# A nanobody against a Sphingobium phage head-tail adapter protein

The nanobody covers an alanine-rich helix on the Sphingobium phage head-tail adapter protein, along with the turn and strand that follow it. Binding effects and structures here are computational predictions, with no experimental measurements behind them.

Target sequence: MGMPVADLAAIHAAFADPVVYTGAGLTAAPLTAICSDVPADAFLGAGATARHISFEFRASDLPSAPGKGDIIVHDGVNWSVIDIVRRRDIAAWSLSVEKAL

Starting nanobody: EVQLVESGGGLVQAGESLRLSCAASGSTSGIITRGWYRQPPGKQREGVAAIFSDGTIIYAESVKGRFAISKANAKNTVYLQMNSLRPEDTAVYYCKVRKPTRSYWGQGTQVTVSS

A model of the two together, with the target as the first chain:
């Protein structure tokens, strides 16, 4: 069950942050993404790991599917994509990341 | 740079109201959007309400009709009026401002709604 396209665009415009994206056919492209940050104390899987961070991109903003190793720059920090989930219900890609060198 | 300080959180009973405030200081020119996010216990942070520089307002569906965002430009302050509070509204509430190239976040204020 998907949301109307107009509602999704308005929500993205309201809550997304500016980022710079490299990958999926883009080189240092200015995009917007909703950043999700889950504190380490809420993450019980592989022990006391650091923050779990993901970026949600509108599928329409990426010319092709994102790939592992794509680079996202957010607030001057370089992130590398480590996991990719297609969110068809909200017409988006959810990209889990780790800090890049 | 922009510094943000939230206030107004606390413990209330379901059905009651709270008003959150977020005072901005520093380089406050060029802000595109001011807004509120919340992080419920053990869940991802989610957007709640945003107000654009042109006055356009966006709410998350779960709070429409219950919450109202407003701003006082002369005080560089944004408010969130939260009415008809429910236990699922329990969260740390964060203020955010967005400039063209980055965002700034407040420290968060706890809102707890008991049944």
């Amino acid at each position: 069950m998907g949301m109307p396209v107009a509602d999704l665009a308005a929500i993205h415009a309201a809550f997304a942050d500016p980022v710079v994206y490299t990958g999926a056919g883009l080189t240092a492209a200015p995009l917007t993404a909703i950043c999700s940050d889950v504190p380490a104390d809420a993450f019980l899987g592989a022990g006391a790991t650091a923050r779990h961070i993901s970026f949600e991109f509108r599928a329409s903003d990426l010319p092709s599917a994102p790939g592992k190793g794509d680079i996202i720059v957010h607030d001057g920090v370089n992130w590398s994509v480590i996991d990719i989930v297609r969110r068809r219900d909200i017409a988006a890609w959810s990209l889990s990341v780790e800090k890049a060198l | 740079e922009v510094q943000l300080v939230e206030s107004g959180g606390g413990l209330v009973q379901a059905g009651e109201s709270l008003r959150l405030s977020c005072a901005a200081s520093g380089s406050t020119s060029g802000i595109i959007t001011r807004g509120w996010y919340r992080q419920p216990p053990g869940k991802q942070r989610e957007g709640v309400a945003a107000i654009f520089s042109d006055g356009t307002i966006i709410y998350a569906e779960s709070v429409k009709g219950r919450f109202a965002i407003s701003k006082a430009n002369a005080k560089n302050t944004v408010y969130l009026q939260m009415n008809s509070l429910r236990p699922e509204d329990t969260a740390v509430y964060y203020c955010k401002v967005r400039k063209p190239t980055r965002s700034y976040w407040g420290q968060g204020t706890q809102v707890t709604v008991s049944s």

Numbering is sequential along each chain rather than by an antibody scheme. Initially, binder A50, F52 and I58 in CDR2 cover target A10, I11 and A13 to F15, and framework Y37 also meets F15. In CDR3, binder K96, R98 and S103 engage target F15 to P18. Each trial makes replacements in the parent sequence, the best binder so far.

## The helix face and its neighbouring strand

Trial 1 combines F52->Y, T101->I and S103->I. Carrying these, the binder is impaired in predicted binding relative to the parent sequence. Tyrosine adds a hydroxyl to the ring lying against target A13 and A14, while isoleucine cannot keep serine's hydrogen bond to target D17. Either could matter, but the variant has no reliable pose.

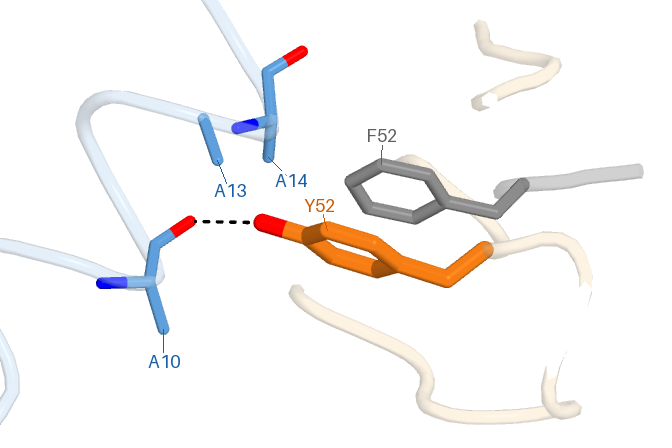
F52->Y near target A10, A13 and A14, with the old side chain gray, the new one orange and target residues blue. In every panel, a dashed line is a polar contact in that particular model; the discussion ignores those that don't recur across predictions.

Under A50->G and F52->W, trial 2 has worse predicted binding. Glycine removes the methyl group resting on target A14 and F15, and tryptophan enlarges the ring beside target A13. The new contacts are uncertain, but added bulk at one site may not compensate for a gap at the other.

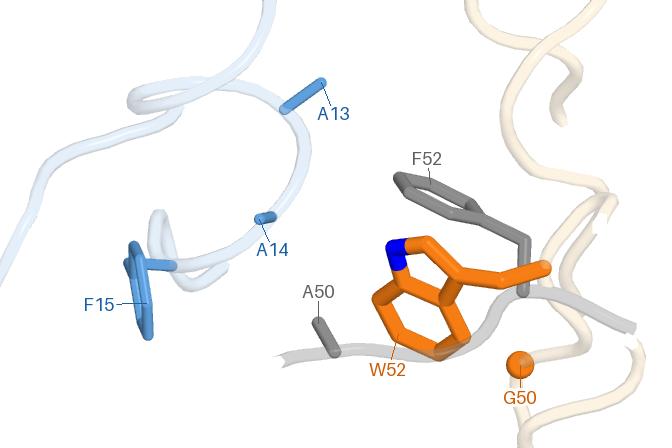
F52->W and A50->G beside target A13, A14 and F15.

With the parent sequence as the baseline, A50->T, I58->L and K96->R in trial 3 lower predicted affinity. Binder K96 forms a salt bridge with target D17 and a hydrogen bond to the target F15 backbone. Arginine keeps the charge with different geometry, while the other replacements reshape the surface facing the helix. No dependable structure separates these effects.

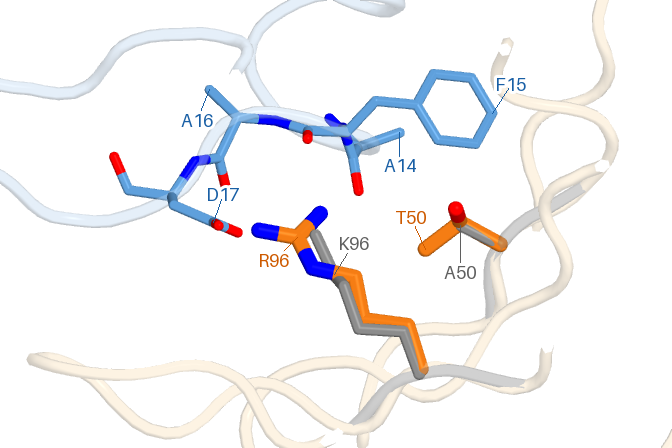
K96->R and A50->T, overlaid on the parent pose, near target A14 to D17.

Carrying A50->Y and S103->H, the trial 4 binder is predicted to bind less well than the parent sequence. Rings replace small side chains facing target A14, F15 and D17. Crowding is plausible, although the variant cannot be placed with confidence.

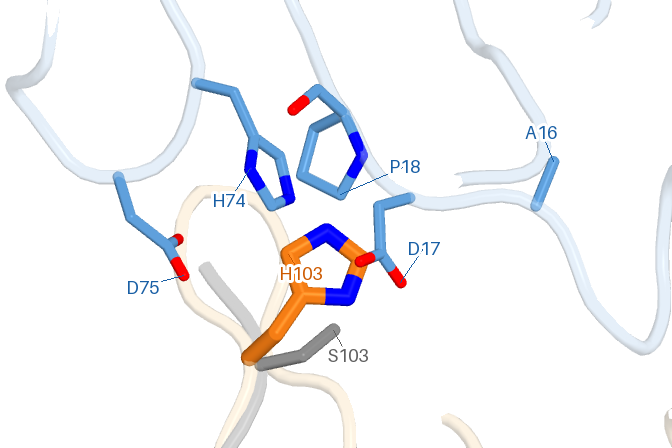
S103->H, overlaid on the parent pose, near target D17, P18, H74 and D75.

Under T33->R, R34->I and R102->G in trial 5, modelled binding is worse. Binder T33 only grazes target A14, binder R102 brushes target P18 and D75, and binder R34 has no lasting contact. These marginal contacts do not explain the result, and the variant's placement is unresolved.

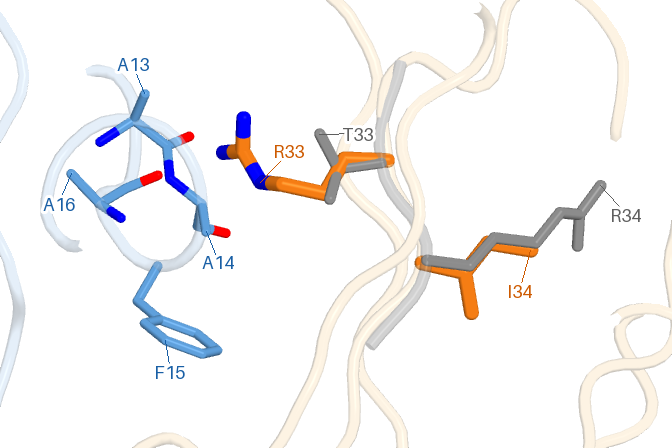
T33->R and R34->I, overlaid on the parent pose, near target A13 to A16.

## The turn and its flanks

Against the parent sequence, A50->P and R98->P in trial 6 lower expected affinity. Binder R98 donates a hydrogen bond to the target A16 backbone and lies against target P18. Proline cannot donate that bond and may distort the binder's backbone at either site, though no trustworthy pose confirms this.

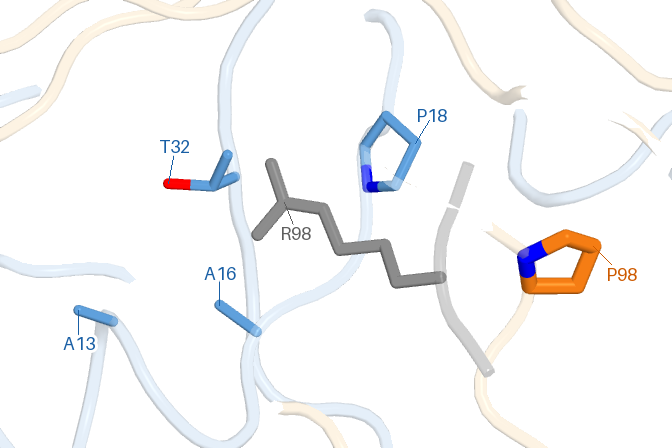
R98->P near target A13, A16, P18 and T32.

Carrying T33->I and R98->K, the trial 7 binder is weaker in computed binding than the parent sequence. Lysine stays positive but lacks arginine's flat guanidinium group, which may suit target A16 and P18. Isoleucine also adds bulk near target A14, and neither new side chain is reliably located.

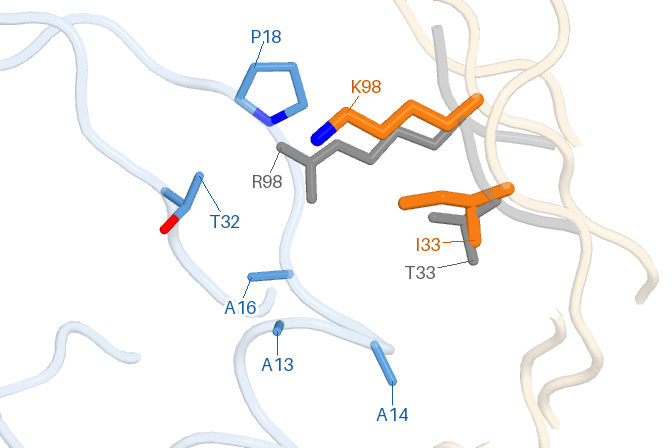
R98->K and T33->I, overlaid on the parent pose, near target A13, A14, A16 and P18.

Under I58->M and R102->G, predicted binding in trial 8 is worse. A flexible chain replaces the branched one covering target A10, I11 and A14, and glycine may loosen CDR3. Without a settled pose, a cost from flexibility remains an inference.

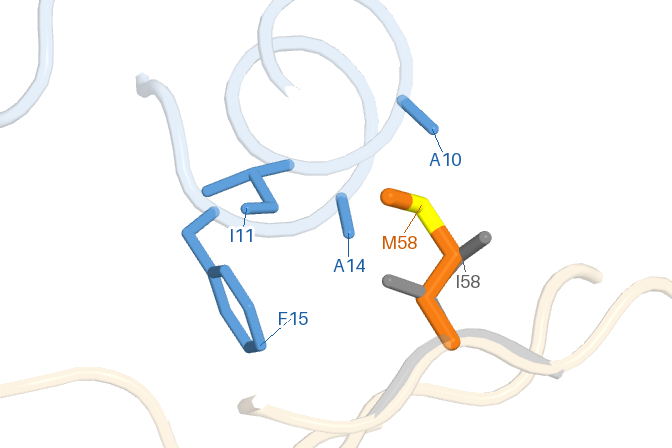
I58->M, overlaid on the parent pose, near target A10, I11, A14 and F15.

Relative to the parent sequence, K96->D, R98->Y and T101->I in trial 9 reduce predicted affinity. The salt-bridge partner of target D17 becomes negative, and the arginine bonding to target A16 disappears. Charge repulsion is a reasonable suspect, although the new arrangement is unclear.

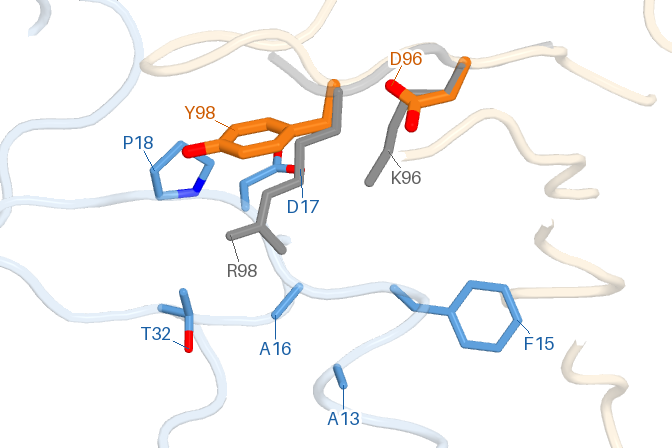
R98->Y and K96->D, overlaid on the parent pose, near target F15 to P18.

## The CDR2 patch and the target's aspartates

Carrying F52->L, I58->V and S103->T, the trial 10 binder is improved in predicted binding and becomes the parent sequence. The smaller L52 still covers target A13 and A14, and V58 still covers target A10, I11 and A14. Where serine hydrogen-bonds to target D17, threonine rests against it and bonds to target D75 instead.

The pose shifts, and binder K96 loses its hydrogen bond to target F15 while keeping its salt bridge. Compact aliphatic groups may fit the shallow alanine surface better, but the trial cannot separate that from threonine's contribution.

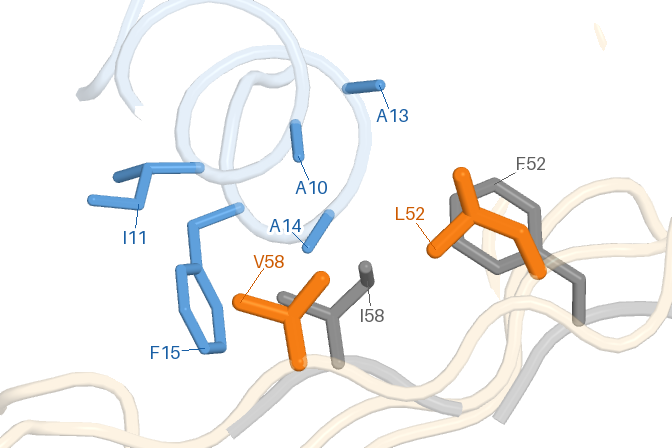
I58->V and F52->L against target A10, I11, A13, A14 and F15.

Under L52->Y, K96->L and T103->I in trial 11, predicted binding is far worse. Hydrocarbon side chains at 96 and 103 can supply neither the salt bridge to target D17 nor the side-chain hydrogen bond to target D75, and a ring returns beside the helix. The polar losses probably matter, though no credible pose emerges.

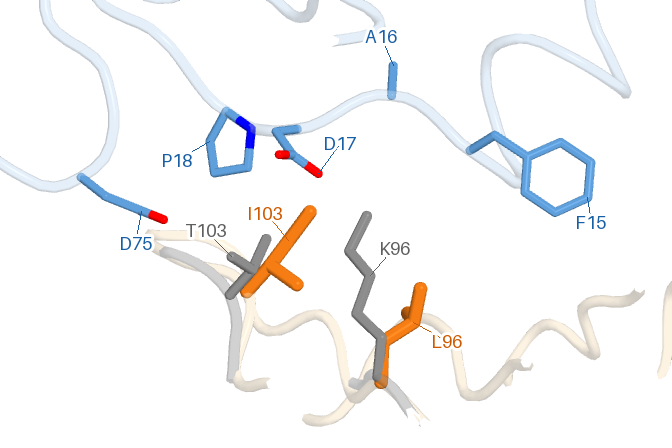
T103->I and K96->L, overlaid on the parent pose, near target F15, D17 and D75.

With the parent sequence as the baseline, V58->I, R98->K and T103->K in trial 12 sharply lower expected affinity. Isoleucine restores a residue that already fits the helix in the starting design. Suspicion therefore leans toward the lysines, which replace the partners of target A16 and D75, but their own contacts are undetermined.

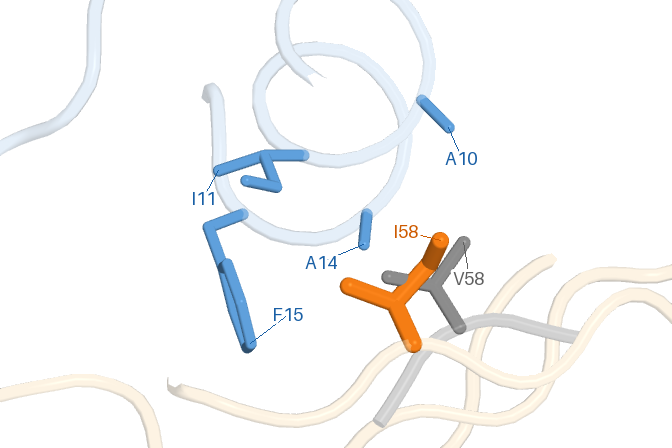
V58->I beside target A10, I11, A14 and F15.

## The rim and adjoining contacts

Carrying I57->P and Y59->D, the trial 13 binder is predicted to bind better than the parent sequence, and both replacements are kept. Position 57 has no persistent target contact before or after. Binder D59 comes just within reach of target I11, while binder T33 loses packing against target A14. These contacts do not explain the gain.

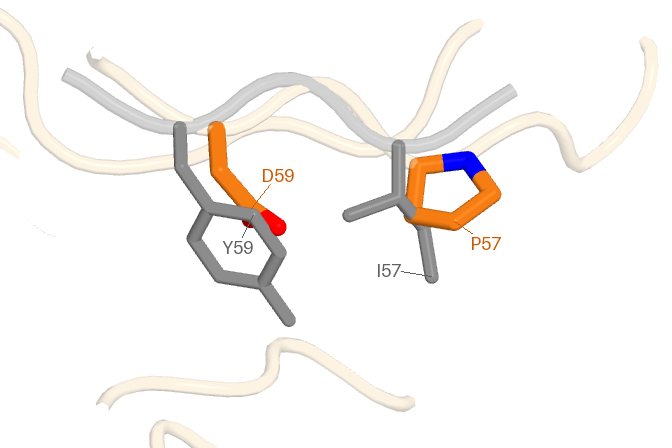
Y59->D and I57->P, with no target residue close enough to be drawn.

Under T33->Y, R102->Y and T103->V in trial 14, modelled binding is much worse. Valine resembles threonine in shape but lacks the hydroxyl for bonding to target D75. The tyrosines put rings at glancing contacts near target A13, A14 and P18. With the placement uncertain, both lost bonding and crowding remain possible.

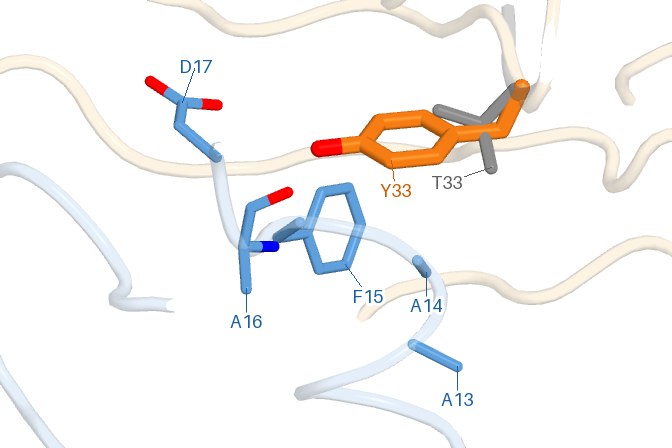
T33->Y, overlaid on the parent pose, near target A13 to D17.

Compared with the parent sequence, V58->E and R102->I in trial 15 greatly lower predicted affinity. Glutamate brings a charge where valine meets the methyl groups of target A10 and A14, and isoleucine removes a positive charge near target D75. Burying a carboxylate could be costly, but the variant's binding mode is unresolved.

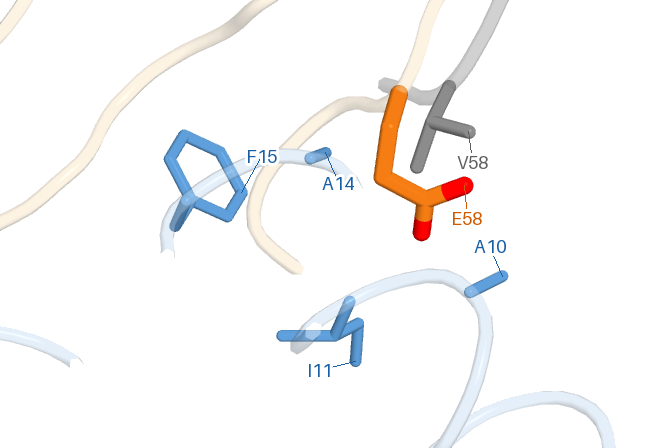
V58->E near target A10, I11, A14 and F15.

Carrying T33->V, K99->L and T101->D, the trial 16 binder improves on the parent sequence in predicted binding, and all three are kept. Valine swaps threonine's hydroxyl for a methyl and settles against target A14. Binder positions 99 and 101 still only skim target P18. The unchanged binder R98 gains a hydrogen bond to the target A13 backbone and packing against target A16, so some benefit may be indirect.

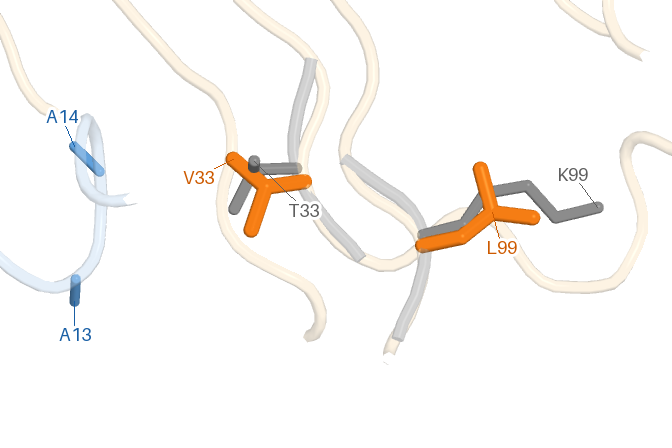
T33->V and K99->L, shown with target A13 and A14.

## The whole interface

The best design comes from trial 16 and retains the replacements of trials 10 and 13. Its predicted binding is far better than that of the start, and its interface is modelled with confidence.

Final nanobody: EVQLVESGGGLVQAGESLRLSCAASGSTSGIIVRGWYRQPPGKQREGVAAILSDGTPVDAESVKGRFAISKANAKNTVYLQMNSLRPEDTAVYYCKVRLPDRTYWGQGTQVTVSS

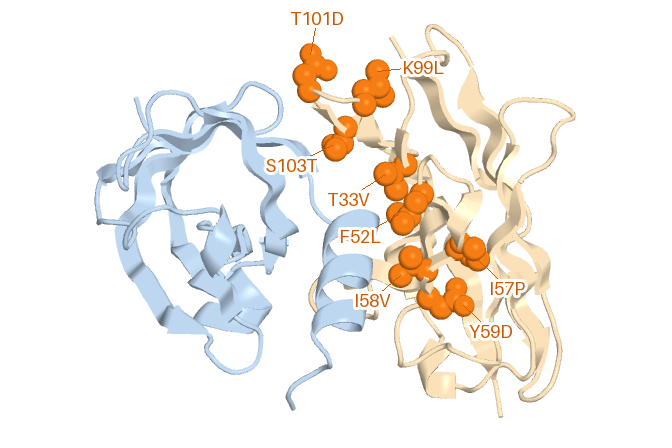
The final complex, with the target pale blue, the binder pale orange and side chains that differ from the start as orange spheres.

Over the target helix, the predictions favor compact nonpolar side chains: binder V33, A50, L52 and V58 all converge on target A14. In the framework, binder Y37 rests on target F15 and bonds to its backbone, while binder Q44 meets target V38. No trial varies either framework residue.

Beyond the helix, they favor specific polar partners on the binder: lysine at 96 for target D17, arginine at 98 for the target A13 and A16 backbone, and a small hydroxyl-bearing residue at 103, where threonine reaches target D75. Binder P57, D59, L99 and D101 accompany gains without clear interface roles.

The predictions argue against replacing binder A50, K96, R98 or R102, putting tyrosine or tryptophan at 52, placing a charge at 58, adding bulk at 33, or removing the hydroxyl at 103. Every trial changes several residues, so each preference is inferred from combinations.